# Side-chain changes in a nanobody against a Rhodococcus phosphoribosyltransferase

The starting design was a 117-residue nanobody (VHH), modelled against a phosphoribosyltransferase from Rhodococcus. All structures and binding changes described here were computed, and none was observed experimentally.

Target sequence: MAERIGANGFSPQYIVAIQYGAFVPAAELAKHFRVPVLHVEVTLMSSGDVPVCTGVELRFDKELVAHSQIIVVDNTITTGKTLKMTLDEIGKVDGVDLVSCVVHRPSLNTPNYGSPDHLLFVSKKRVSPLLR

Starting nanobody: QVQLQESGGGLVEAGGSLRLSCLGSGLYFSYIPVGWFRQAPGKEREFVASILLITGSANYADSVKGRFTISRDNAKNTVYLQMSSLKPEDTAVYYCAGMNRQGNSVWGQGTQVTVSS

Structure prediction before any mutation:
Amino acid sequence: MAERIGANGFSPQYIVAIQYGAFVPAAELAKHFRVPVLHVEVTLMSSGDVPVCTGVELRFDKELVAHSQIIVVDNTITTGKTLKMTLDEIGKVDGVDLVSCVVHRPSLNTPNYGSPDHLLFVSKKRVSPLLR
Amino acid sequence: QVQLQESGGGLVEAGGSLRLSCLGSGLYFSYIPVGWFRQAPGKEREFVASILLITGSANYADSVKGRFTISRDNAKNTVYLQMSSLKPEDTAVYYCAGMNRQGNSVWGQGTQVTVSS
């Protein structure tokens, strides 16, 4: 995955990890590109059977990433809401160029909020709703 | 904890040159992307240039491309902004900034650059 991103001429200055599942894949990308990892905190509301992302918080000063190329990493995508909210929030920053990367998608789920730019695996098992 | 201190600001004539310095201190300084930002009176702070200290890879705002050069001297824990072909619209307080490993921002105090016409 990292080599494909680099082969397209994308040279990220930051890896943004969506908490908590993306930390390991983000660290691997950060090691490859030799850049820092930044974190996004997710707020979930558990009013039903499935937690729903209600907000994202950038755990970094977004002004400082202006005019940067950034990889946003999530471990798993189901509806895509968390990823979309994260991309929208970072995308408010002037001059950013974003690439999304997801490790895993259950094959029985289709993202309602769009697909990532890079997807490593499609699985036949549904992931736990508590992770999303 | 990373600390940043700017120097080198001053008054210069249009078309002139000036070099700003950003002295960094603290652990892991060489792994931190460092940027220059500026704020003119009555305007929002805007990005000027950034450098990734470990690789030397640099980015520039369109308004300064070809006129400004960001560089580093990792042995001195210093980042430079060489400004050339200065215009009155470059008049601003210039800030050096970066992030620590936890993603918390670190800003210097600012240095005034004034370009006379």
């Amino acid at each position: 995955m990292a080599e494909r991103i680099g082969a397209n001429g994308f040279s990220p200055q930051y890896i943004v990890a969506i908490q908590y599942g993306a930390f390991v894949p983000a660290a691997e990308l950060a090691k490859h590109f030799r850049v820092p990892v930044l974190h996004v905190e997710v707020t979930l509301m558990s009013s039903g059977d499935v937690p729903v992302c209600t907000g994202v918080e950038l755990r970094f000063d977004k002004e400082l990433v202006a005019h940067s190329q950034i990889i946003v990493v999530d471990n798993t995508i189901t509806t895509g809401k968390t990823l979309k909210m994260t991309l929208d929030e970072i995308g408010k920053v002037d001059g950013v160029d974003l690439v999304s990367c997801v490790v895993h998608r259950p094959s029985l789920n289709t993202p309602n909020y769009g697909s990532p730019d890079h997807l490593l695996f499609v699985s036949k098992k549904r992931v736990s709703p508590l992770l999303r | 904890q990373v600390q940043l201190q700017e120097s080198g600001g001053g008054l210069v004539e249009a078309g002139g040159s000036l070099r700003l310095s950003c002295l960094g201190s603290g652990l892991y300084f060489s792994y931190i992307p460092v940027g220059w930002f500026r704020q003119a009176p009555g305007k929002e702070r805007e990005f000027v240039a950034s450098i990734l200290l470990i690789t030397g890879s640099a980015n520039y705002a369109d308004s300064v491309k070809g006129r400004f050069t960001i560089s580093r001297d990792n042995a001195k824990n210093t980042v430079y902004l060489q400004m050339s072909s200065l215009k009155p619209e470059d008049t601003a307080v210039y800030y050096c900034a970066g992030m620590n490993r936890q993603g918390n921002s670190v800003w210097g105090q600012g240095t005034q650059v004034t370009v006379s016409s």

Residues are numbered sequentially along each chain, without an antibody numbering scheme. The nanobody's framework faced a short target helix: F37 and W107 lay against target E63 and L64, R45 formed a salt bridge with E63, and F47 covered nearby A66 and H67. In CDR1, P33 met target Y14 and P36. In CDR2, I54 touched target R34, and N59 hydrogen-bonded to the H67 backbone. In CDR3, M99 rested against target Y14, L38 and L64, while S105 hydrogen-bonded to D61.

Each candidate was compared with its parent sequence, the best design up to that point.

## G98→K

G98→K in CDR3 was predicted to favor binding and was carried forward. Lysine, like glycine, only grazed target L64, but binder I32 gained contact with target P36. Any benefit was probably indirect, perhaps through a less flexible loop.

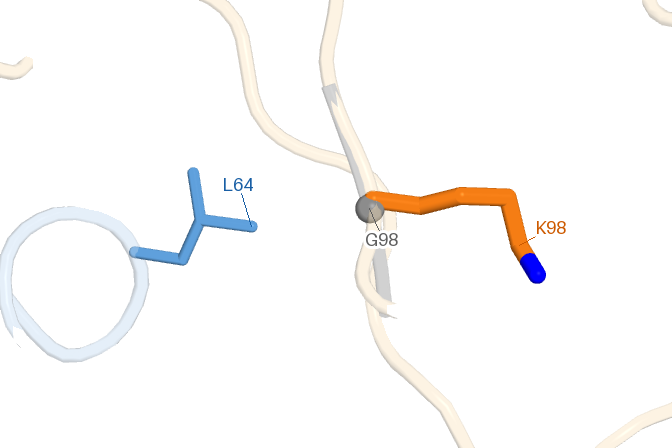
G98→K beside target L64, with the old side chain gray, the new one orange and the target blue. The close-ups each come from a single predicted structure, whose polar contacts are dashed; the discussion ignores those that don't recur across predictions.

## L52→V

The L52→V candidate was expected to bind about as well as the parent sequence, which was retained. Shortening this CDR2 side chain removed its contact with target V35, while binder P33 exchanged target P36 for Q13. The V35 contact therefore seemed dispensable.

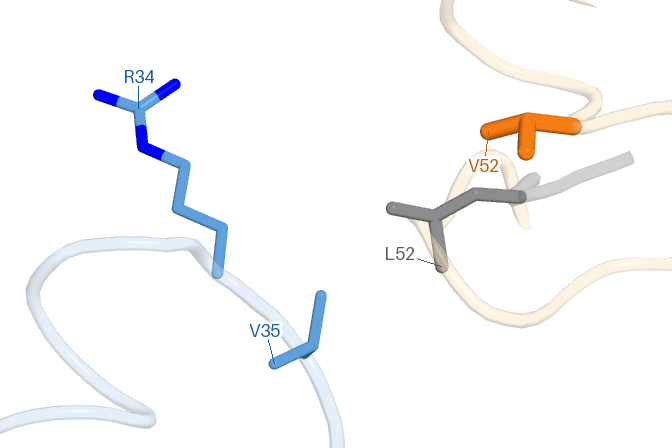
L52→V with target R34 and V35.

## A97→F and G103→S

With A97→F and G103→S in CDR3, predicted binding was far worse, and both were discarded. No reliable pose emerged. In the parent sequence, A97 had grazed target L64, and G103 had formed a backbone-to-backbone hydrogen bond with target D61. Crowding by phenylalanine or loss of glycine's flexibility could have been responsible.

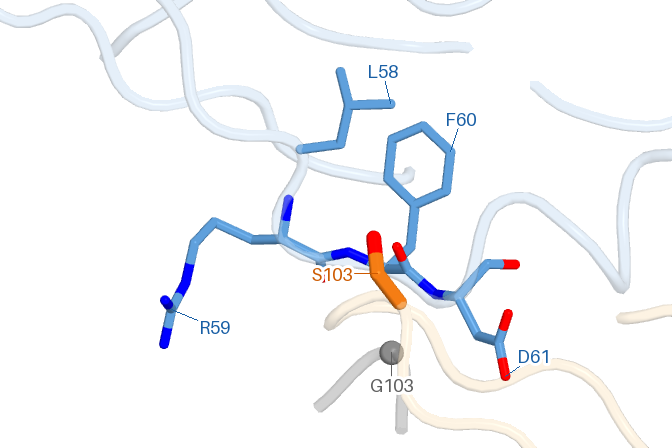
G103→S, overlaid on the parent pose, with target L58, R59, F60 and D61.

## F29→S and N100→D

F29→S in CDR1 and N100→D in CDR3 were together computed to be favorable, and both entered the parent sequence. Neither position held a persistent target contact before or after, and binder M99 lost target Y14. The contacts did not explain the gain, and neither change could be credited alone.

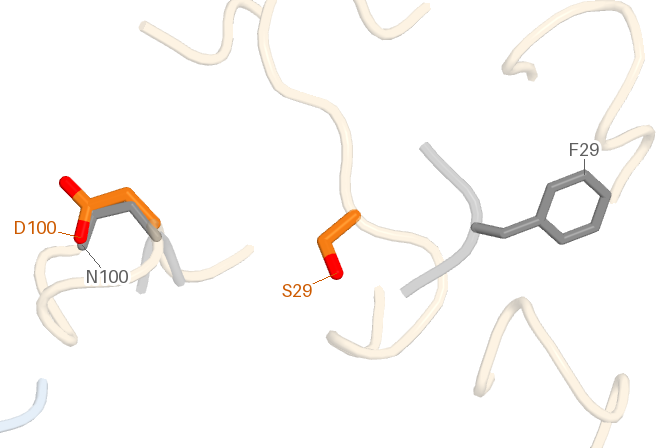
F29→S and N100→D, overlaid on the candidate's pose, with no target residue close enough to draw.

## L52→F

The L52→F candidate was predicted to be a weaker binder than the parent sequence and was dropped. Phenylalanine met target Q13 instead of V35, and the pose shifted. Binder M99 regained target Y14, and W107 replaced S105 in hydrogen bonding to target D61, but P33 lost target P36 and I54 lost R34. The ring may have been too bulky for the original arrangement.

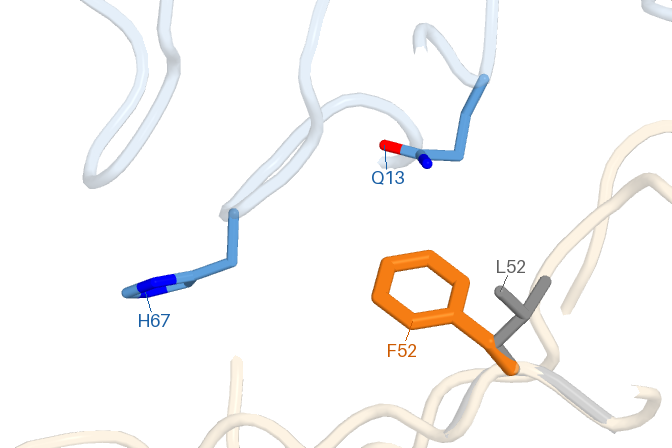
L52→F, overlaid on the candidate's pose, with target Q13 and H67.

## P33→E

With P33→E in CDR1, the model expected much poorer binding, so proline stayed. The complex could not be placed with confidence. Proline had rested against target Y14 and P36, a largely nonpolar surface that probably suited a rigid ring better than a flexible, charged side chain.

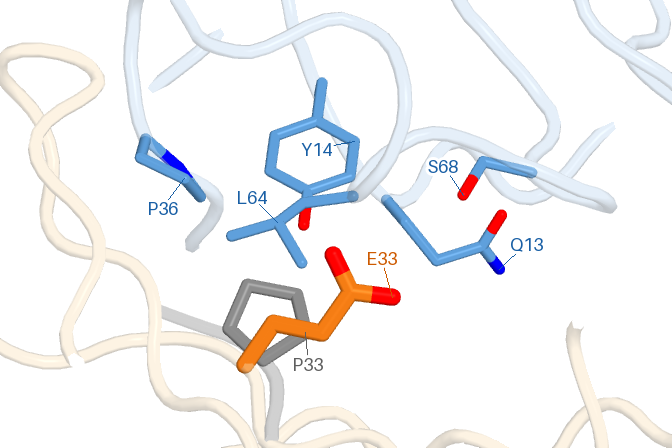
P33→E, overlaid on the parent pose, with target Q13, Y14, P36, L64 and S68.

## I32→L and G103→E

I32→L in CDR1 with G103→E in CDR3 was predicted to be unfavorable, and neither was kept. Leucine preserved the contact with target P36. Glutamate gave up glycine's backbone bond to target D61, instead touching L38, H39, R59 and F60 and hydrogen-bonding to H39. Binder L52 gained target Q13, Y14 and P36, while P33 lost P36, I54 lost R34 and S105 lost L64. The new contacts apparently did not compensate, although the two changes could not be separated.

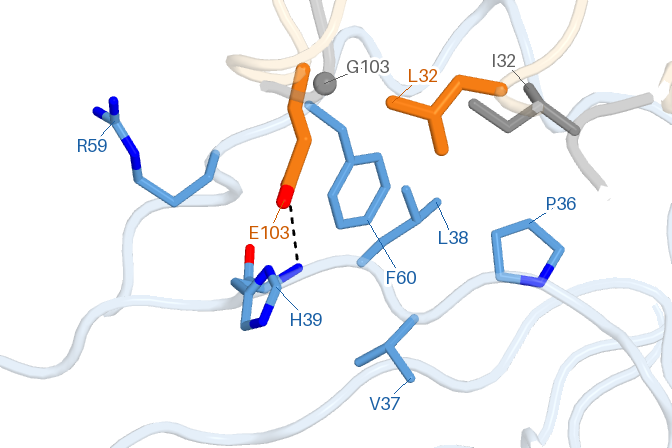
G103→E and I32→L with target P36, L38, H39, R59 and F60.

## S105→Y

The S105→Y candidate was modelled as a far weaker binder than the parent sequence and was rejected. It yielded no dependable pose. This CDR3 serine had hydrogen-bonded to target D61 and nestled against D61 and L64, an arrangement that tyrosine's distant hydroxyl probably could not reproduce.

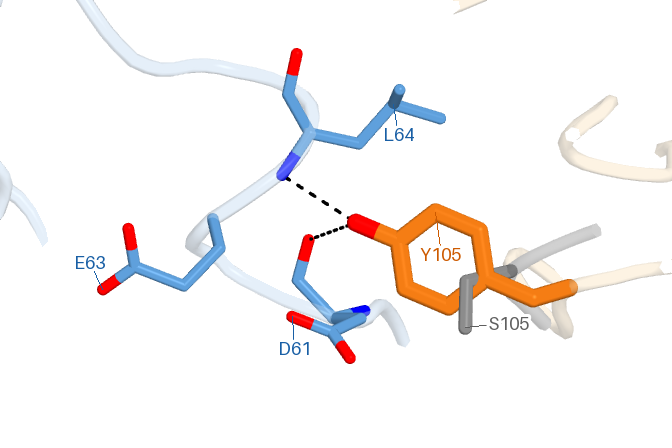
S105→Y with target D61, E63 and L64.

## S105→V

With S105→V, predicted binding was also much worse, and serine remained. The pose was again uncertain. Valine is compact, but branched and unable to donate a side-chain hydrogen bond to target D61. Together with tyrosine, this suggested a need for a residue both small and polar.

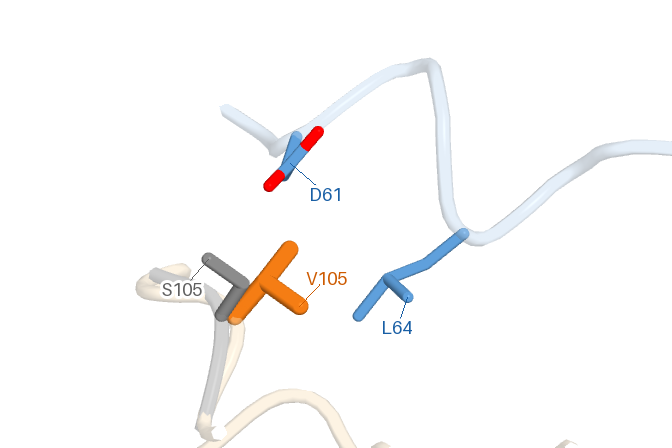
S105→V, overlaid on the parent pose, with target D61 and L64.

## N59→Y

N59→Y in CDR2 was computed to be unfavorable and was set aside. In this parent sequence, asparagine hydrogen-bonded to target Q13, whereas tyrosine merely leaned against it. Binder L52 gained Q13, but F37 lost target E63. An amide may have been the better partner for glutamine.

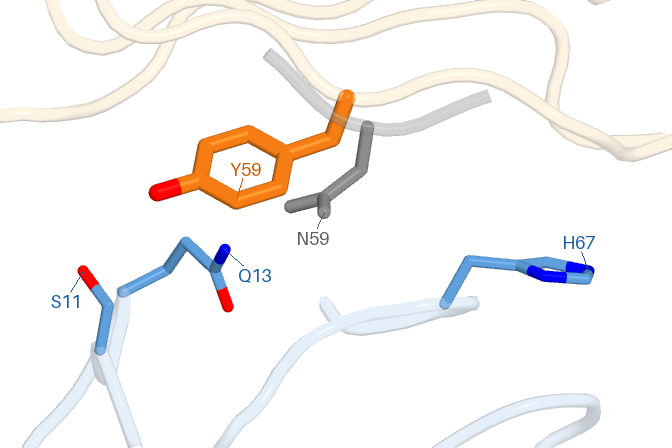
N59→Y with target S11, Q13 and H67.

## S57→Y and S105→R

The candidate combining S57→Y in CDR2 and S105→R in CDR3 was predicted to be far weaker than the parent sequence and was discarded. Tyrosine made fuller contact with target Q13, and arginine formed salt bridges with target D61 and E63. The pose shifted: binder Y31 and L52 replaced I32 and P33 at target P36, N59 bonded to target S68, and R45 lost its salt bridge with E63. The new arginine may have competed with R45, though its effect was not isolated.

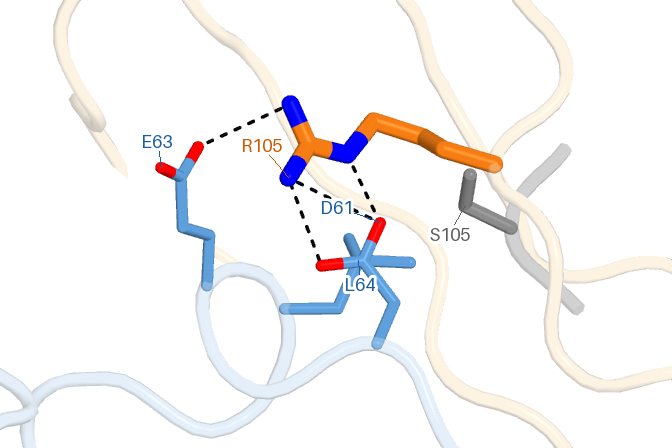
S105→R with target D61, E63 and L64.

## L52→Y

With L52→Y, the nanobody was expected to bind less well, so leucine stayed. Tyrosine left target V35 and only brushed Q13. As with phenylalanine, binder P33 lost target P36, I54 lost R34 and S105 lost its D61 hydrogen bond, despite gains by R45, M99 and W107. Both results suggested that aromatic bulk fitted poorly here.

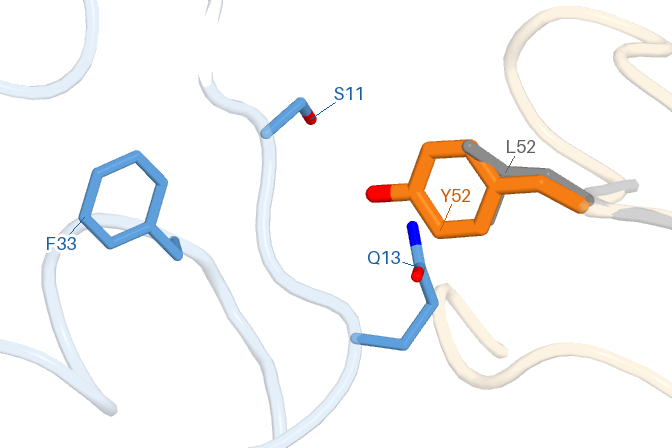
L52→Y, overlaid on the candidate's pose, with target S11, Q13 and F33.

## Y31→V

Y31→V in CDR1 was predicted to favor binding and joined the parent sequence. Tyrosine had only skimmed target V35 and P36, whereas valine settled against V35. Binder L52 also gained target Q13, and M99 regained Y14. The smaller hydrophobic side chain plausibly allowed a closer fit.

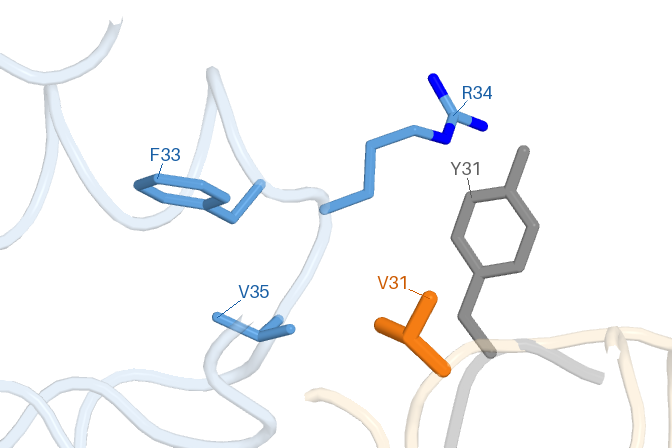
Y31→V, overlaid on the candidate's pose, with target F33, R34 and V35.

## D100→E

The D100→E candidate was computed to be much weaker than the parent sequence and was rejected. Neither acid held a lasting target contact. Binder M99 lost target Y14, but that loss had also accompanied an earlier improvement, so the contacts left this result unexplained.

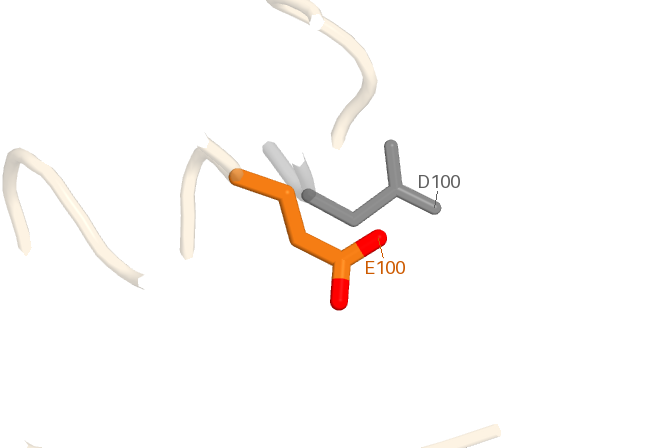
D100→E, overlaid on the candidate's pose, with no target residue close enough to draw.

## M99→Y

With M99→Y, predicted binding was worse, and methionine was retained. Tyrosine kept the contacts with target Y14, L38, F60 and L64 and added a hydrogen bond to the D61 backbone, but binder S105 lost D61 and L64. The rigid ring may have filled this hydrophobic patch at its neighbor's expense.

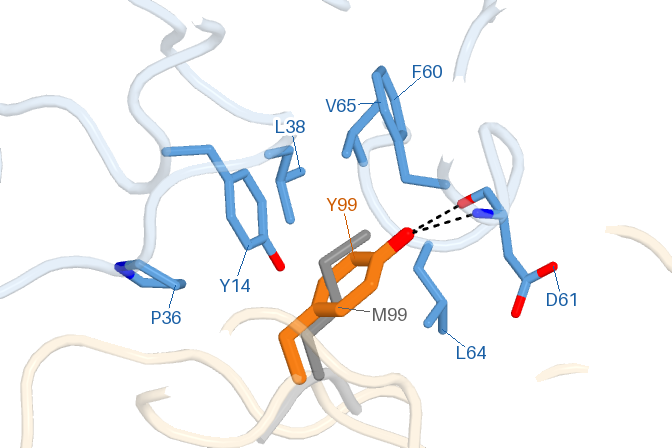
M99→Y with target Y14, L38, F60, D61 and L64.

## The final design and the target's preferences

The best design carried F29→S, Y31→V, G98→K and N100→D. It was predicted to bind far better than the starting nanobody, with moderate confidence in the modelled interface.

Final nanobody: QVQLQESGGGLVEAGGSLRLSCLGSGLYSSVIPVGWFRQAPGKEREFVASILLITGSANYADSVKGRFTISRDNAKNTVYLQMSSLKPEDTAVYYCAKMDRQGNSVWGQGTQVTVSS

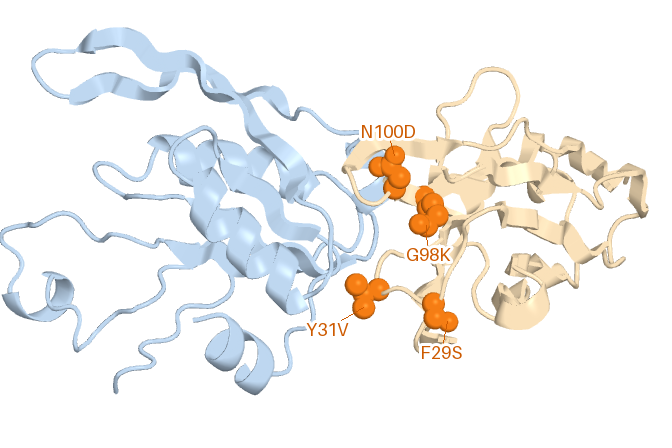
The final complex, with the target pale blue, the nanobody pale orange and the changed side chains as orange spheres.

The predictions favored hydrophobic cover around target L64, supplied by binder F37, A97, W107 and a flexible M99 that also reached target Y14, L38 and F60. Binder R45 paired with target E63, and F47 covered A66 and H67, although these framework residues were never varied. Along target V35, P36 and Y14, the preferred binder residues were the compact, nonpolar V31, I32 and P33.

Elsewhere on the binder, the predictions favored leucine or valine at 52, asparagine at 59, lysine over glycine at 98 and aspartate over glutamate at 100. They also favored serine at 105, beside target D61 and L64, even though its hydrogen bond was absent from the final model. Keeping G103 seemed prudent, but it was only changed in combination. The predictions argued against aromatics at 52, 59, 99 and 105, valine at 105, glutamate at 33, and new polar contacts that came at the cost of the existing fit.